Client: The target is a pimeloyl-ACP methyl ester carboxylesterase from Bacillota: MPYIFIHGLGQNSSSWDKMLSLMTQPIPTVCPDLFGLLNNKEVTYENLYDAFAEYCNNISGPLNLCGLSLGGVLALNYAIDYPTKVQSLVLISAQYKMPKKLLKFQNIIFRLMPEVAFKSMGIKKRDCIGLISSMIDLDFTKKLNNISCHTLIICGSKDGANKKAAKKLAHNISKSQLHLIKKTGHEVNIEAPEKLVSILRL

The starting minibinder is: MTKEKKEELEEKLEEALKKVIKLIKKVQKLIKNNGPDSEETERRAKEFFDFIMERMQEFLEELEDLEEDEE

A model of the two together, with the target as the first chain:
């Protein structure tokens, strides 16, 4: 039963490397490159989720999912849709209801930004804007009770908005535990890999 | 939302927007002078992106605080 580590927007599969190097247990792990799963399909949340779900469905047995940010949204969505496929769920810096007005404002700003600003993210500006647009209406609030597995909810203490989402997730997912990591921002897998290994008992 | 907190948020938004516009103009000038692939253009564009992401997180936090006060 492998651990599947799902990176966020602006990261890639190697973003888990530091955490993986600190593991003391030889547990099977996989770190898919999310945008590679699309196989040249249009970059939308629907296409990304369908590709991610197909990827997970092709792995036998129940899964251990650990997603950060965008990867957390995908993992949450999958655990809701396929509860018997998910043995454990870890949500890091994840939203469960998109802040529509802020995402629309963010996309306005992104349209003004030069393409070179998006090189570090590993996807084109057009695709980033399109992905965000396709996510604006996502709201899993009424479906959180479909999650039946043990769930770890992790957020950095400096990630104020996602910290509030983490507290609401913990309130609405019955078999969950909340971990707030001191002095840590949004990219917990980069900023606090030791704490992640400890919390996940890897 | 109190009237004072709404006015404070709007003031912060205006200040952030002015800084965003200044940074956009700086990056546009660098592209014109050095091209889009120069090291300086890439460094400044990344700083601008990071600034935007930080401001979005701060605004989201303040919006979540205001929604909690409605209870």
């Amino acid at each position: 039963m492998p651990y599947i580590f799902i990176h966020g927007l602006g990261q890639n599969s190697s973003s888990w490397d530091k955490m993986l190097s600190l593991m003391t247990q030889p547990i099977p792990t996989v770190c898919p490159d999310l945008f590679g799963l699309l196989n040249n399909k249009e970059v939308t949340y629907e296409n990304l989720y369908d590709a991610f779900a197909e990827y997970c469905n092709n792995i036998s047995g129940p899964l251990n999912l650990c997603g950060l940010s965008l990867g957390g949204v995908l993992a949450l969505n999958y655990a809701i849709d396929y509860p018997t496929k998910v043995q454990s769920l870890v949500l890091i810096s994840a939203q469960y209801k998109m802040p529509k007005k802020l995402l629309k404002f963010q996309n306005i700003i992104f349209r003004l930004m030069p393409e070179v600003a998006f090189k570090s993210m590993g996807i084109k500006k057009r695709d980033c804007i399109g992905l965000i647009s396709s996510m604006i209406d996502l709201d899993f609030t009424k479906k959180l009770n479909n999650i039946s597995c043990h769930t770890l909810i992790i957020c950095g203490s400096k990630d104020g908005a996602n910290k509030k989402a983490a507290k609401k997730l913990a309130h609405n997912i019955s078999k969950s535990q909340l971990h707030l990591i001191k002095k840590t921002g949004h990219e917990v897998n980069i900023e606090a890999p030791e704490k992640l290994v400890s919390i996940l008992r890897l | 939302m109190t009237k004072e907190k709404k006015e404070e948020l709007e003031e912060k938004l205006e200040e952030a927007l002015k800084k965003v516009i200044k940074l956009i103009k700086k990056v546009q000038k660098l592209i014109k002078n050095n091209g889009p692939d120069s090291e300086e253009t890439e460094r400044r564009a990344k700083e601008f992106f990071d600034f935007i992401m930080e401001r979005m997180q701060e605004f989201l936090e303040e919006l979540e605080d205001l929604e909690e006060d409605e209870e």

Consultant: Every structure and binding outcome here is a computed prediction, and none comes from measurement.

Client: The first trial is I52D, in the binder's second helix, where I52 rests against the target's I109. Would this variant be predicted to lose grip?

Consultant: Yes, its grip would loosen. It finds no reliable binding position, probably because a charged carboxylate is costly to bury against a hydrophobic surface.

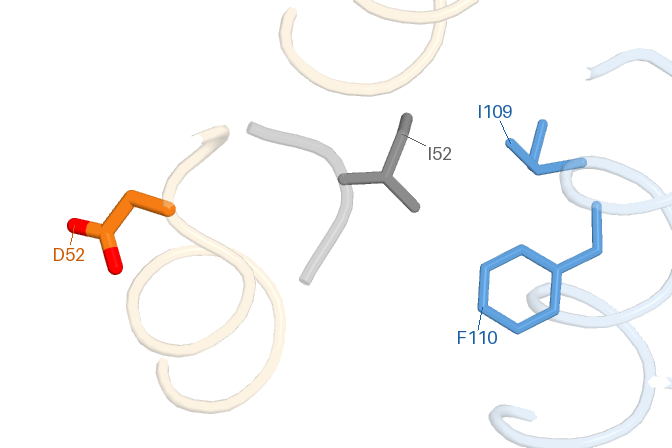
I52D near the target's I109 and F110, with the old side chain gray, the new one orange and target residues blue. Here and below, any dashes link polar atoms that lie close in one sampled model; only those that persist from model to model count as bonds in the text.

Client: In the same helix, F49 touches the target's F110, M113 and M121. Is F49M likely to harm binding?

Consultant: No, it is likely beneficial, and becomes the incumbent. Methionine keeps those partners and adds A117 and F118, while the binder's I52 reaches F110 and its F59 reaches L102. A flexible chain may follow this hydrophobic patch better than a rigid ring.

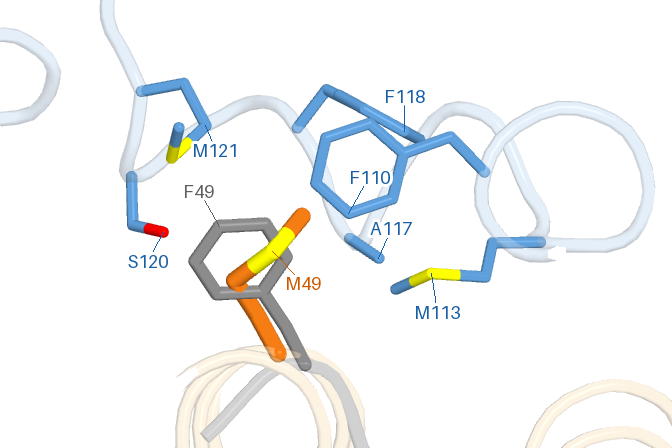
F49M with the target's F110, M113, A117, F118, S120 and M121.

Client: Late in the second helix, D65 forms a salt bridge with the target's K164. Is binding predicted to survive D65L intact?

Consultant: No, it weakens. Leucine has no lasting partner, and the binder's I52 parts from F110. Losing the charge that paired with lysine is the likely cost.

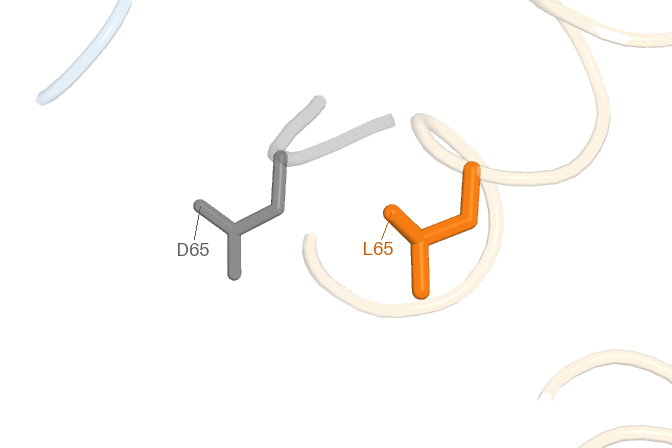
D65L, with no target residue close enough to be drawn.

Client: Early in that helix, E42 lies against the target's K119 and forms a salt bridge with it. Would E42D loosen the modelled grip?

Consultant: Yes. The bridge remains, and the binder's P36 backbone gains a hydrogen bond to K119, but aspartate no longer lies along the lysine. The binder's M53 and F59 also lose F110 and L102. Glutamate's length seems to matter alongside its charge.

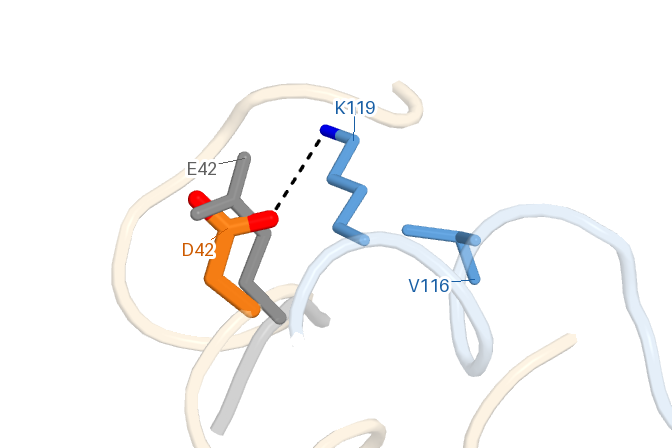
E42D beside the target's V116 and K119.

Client: K46, a turn further on, only grazes the target's S120. Is K46P likely to be harmful?

Consultant: Yes, likely harmful. Proline meets A117 and some contacts form elsewhere, but the binder loses L13 against F105, F48 against M113 and the D37 salt bridge to K119. Proline lacks the backbone hydrogen a helix needs, so it may distort this one.

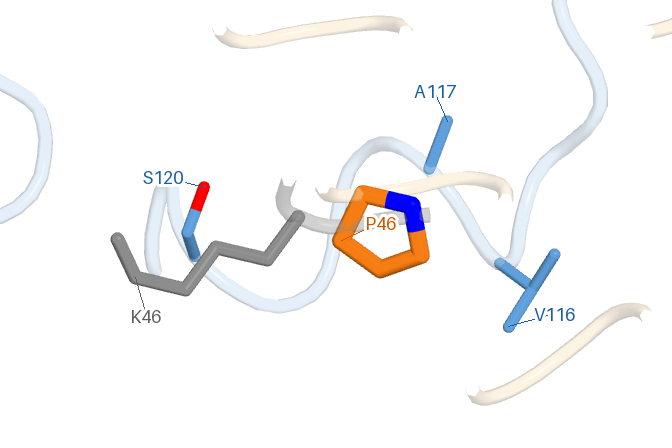
K46P near the target's V116, A117 and S120.

Client: E61, in the second helix, sits against the target's G160, A161 and K164. Does predicted binding survive E61D intact?

Consultant: No, it weakens. Aspartate only skims all three. The charge is unchanged, so the shorter reach is the probable cause.

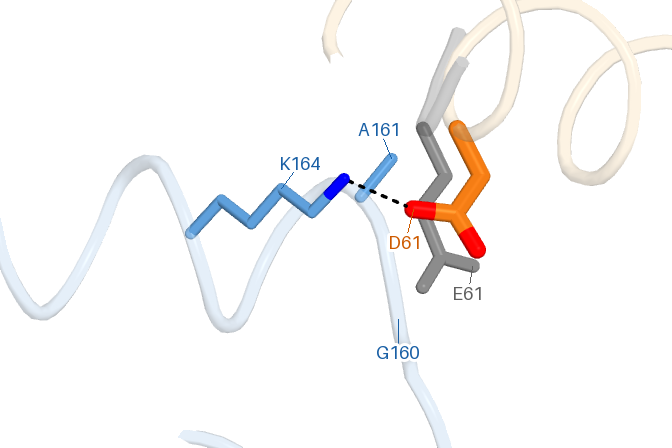
E61D facing the target's G160, A161 and K164.

Client: Back at E42, the partner of the target's K119, would E42W be expected to lose grip?

Consultant: Yes, by a large margin, and no dependable binding position emerges. Tryptophan removes the charge and adds bulk. Together with E42D, this suggests the site prefers a long acidic side chain.

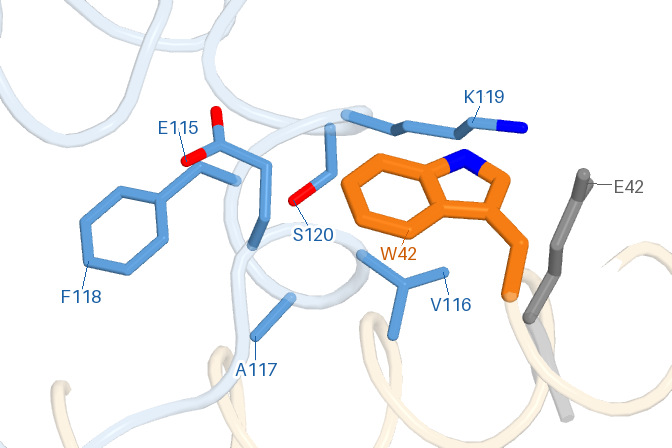
E42W beside the target's stretch from E115 to S120.

Client: In the first helix, I24 touches the target's L112. Is I24T likely to hurt binding?

Consultant: No, it is likely a large benefit, and joins F49M in the incumbent. Threonine hydrogen-bonds to the backbone of L112 and touches P114. The binder's V20 picks up L112, although its I52 loses F110. A small side chain with a hydroxyl plausibly suits this spot, where target backbone is accessible.

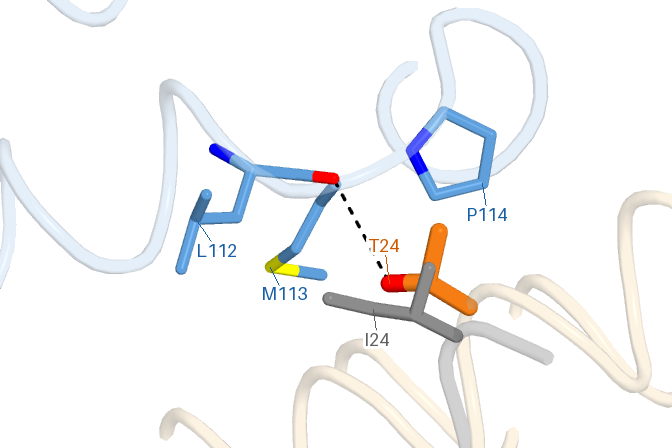
I24T with the target's L112, M113 and P114.

Client: A turn earlier, V20 now contacts the target's I109 and L112. Is binding expected to come through V20A intact?

Consultant: Yes, and it improves, so the incumbent takes V20A too. Alanine keeps only I109, so the contacts don't explain the gain. Alanine's preference for helices, or a less crowded fit, may contribute.

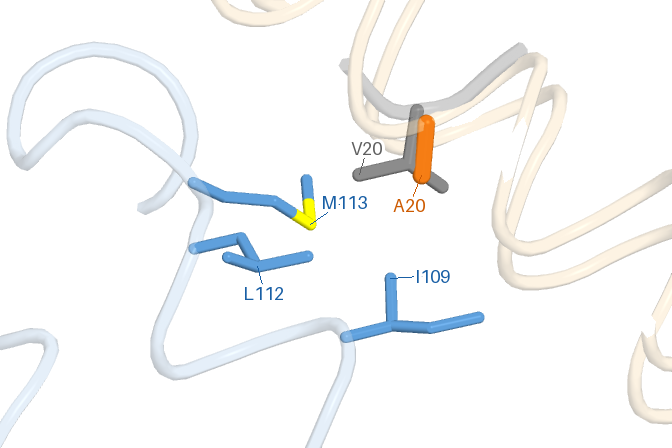
V20A near the target's I109, L112 and M113.

Client: Also in the first helix, V27 leans on the target's P114. Would V27L weaken the predicted grip?

Consultant: No, it stays about the same, and the incumbent keeps valine. Leucine adds V116 and the binder's I31 reaches P114, but its F48 loses that proline. These shifts may roughly cancel.

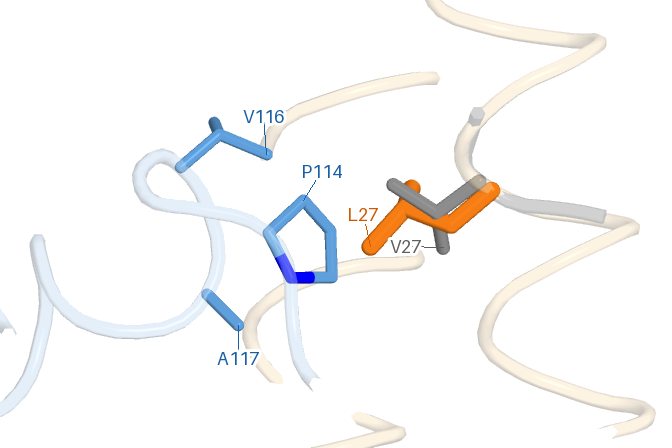
V27L beside the target's P114, V116 and A117.

Client: I52 now touches the target's I109 and M113. Is I52V likely to be harmful?

Consultant: No, likely neutral, so isoleucine stays. Valine holds both partners and adds F110. Given the aspartate result, hydrophobic character seems to matter more here than exact size.

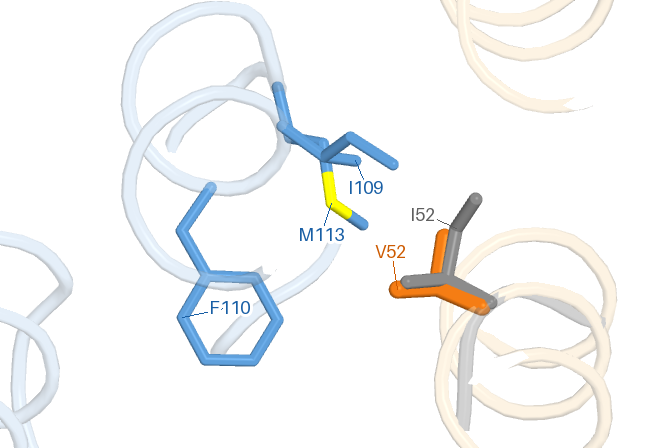
I52V against the target's I109, F110 and M113.

Client: In the second helix, A45 nestles against the target's V116 and A117. Does modelled binding survive A45Y intact?

Consultant: No, it weakens greatly. Tyrosine adds M113 and P114, but the binder shifts. Its first helix moves toward the target's I108, and binder residues L13, A20 and V27 lose F105, I109 and P114, respectively. The ring probably needs more room than the original arrangement allows.

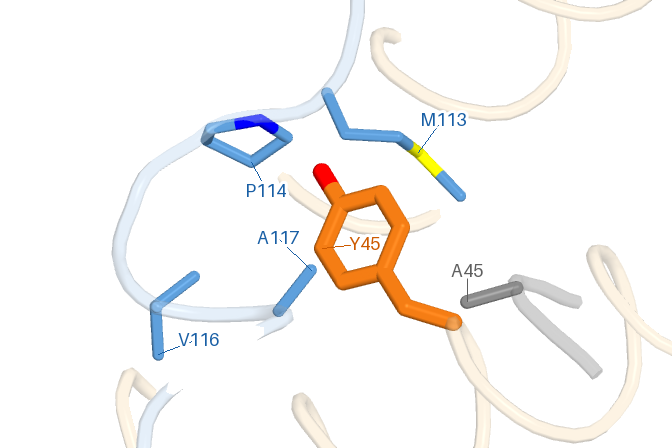
A45Y with the target's M113, P114, V116 and A117.

Client: At the same alanine, against the target's V116 and A117, would A45I be predicted to lose grip?

Consultant: Yes, severely, with no settled position on the target. Both larger replacements fare badly, which suggests the two surfaces approach too closely here for a bulky side chain.

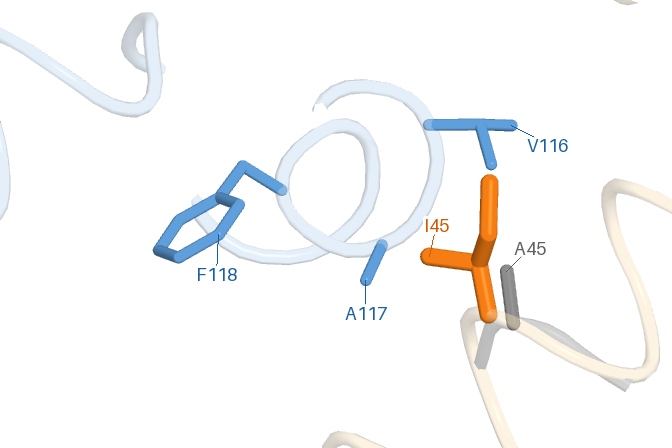
A45I near the target's V116, A117 and F118.

Client: K46 still just brushes the target's S120. Is K46P likely to harm the present incumbent?

Consultant: Yes, likely very harmful, and this time no trustworthy binding position appears. Lysine contributes so little contact that helix disruption is again the likelier cause, though the contacts don't show why the penalty is larger now.

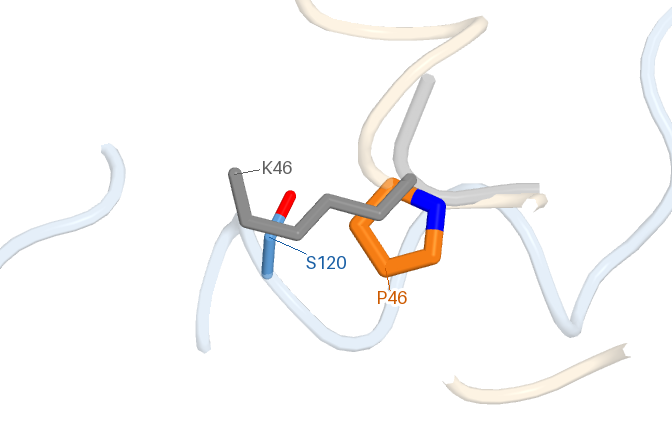
K46P beside the target's S120.

Client: F59, in the second helix, rests on the target's L102. Is binding predicted to survive F59P intact?

Consultant: No, it weakens greatly. Proline makes no consistent contact. The binder's Q57 reaches L102 and its L60 reaches F105, but its M56 loses L102, L13 loses F105 and F48 loses P114. Removing the ring and straining the helix could both contribute.

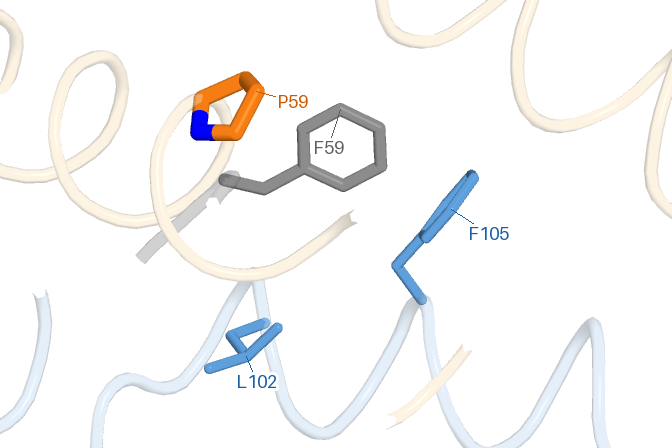
F59P near the target's L102 and F105.

Client: Which design comes out best?

Consultant: V20A+I24T+F49M, predicted to bind far better than the start, with a confidently modelled interface. Its sequence is: MTKEKKEELEEKLEEALKKAIKLTKKVQKLIKNNGPDSEETERRAKEFMDFIMERMQEFLEELEDLEEDEE

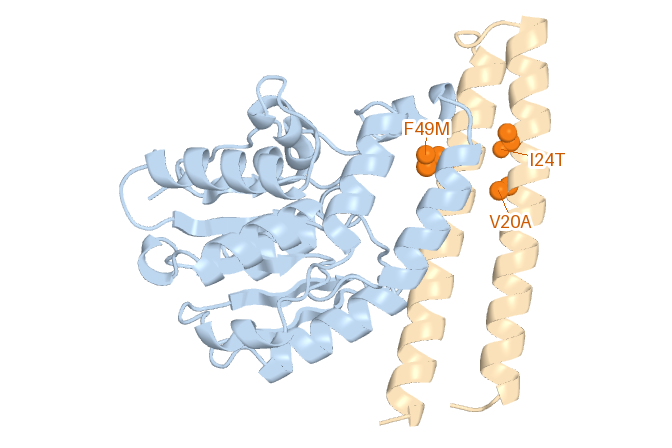
The final complex, with the target pale blue, the binder pale orange and the side chains that differ from the start as orange spheres.

Client: What does this target want from a binder?

Consultant: The predictions favor hydrophobic cover for the target's L102, F105, I109, F110 and M113. On the binder, that means flexible methionine at 49 and isoleucine or valine at 52, supported by L13, F48, M53, M56, F59 and L60, with valine or leucine at 27 against the target's P114. They favor alanine at binder positions 20 and 45, and threonine at 24, although its hydrogen bond is not among the final model's main contacts and remains uncertain.

Around that patch they favor acidic binder residues: D37 and E42 for the target's K119, D65 for K164, and E61 reaching G160 and A161. They disfavor shortening either glutamate, exchanging the charge at 42 or 65 for a hydrophobic group, burying a charge at 52, adding bulk at 45, and putting proline into the second helix at 46 or 59.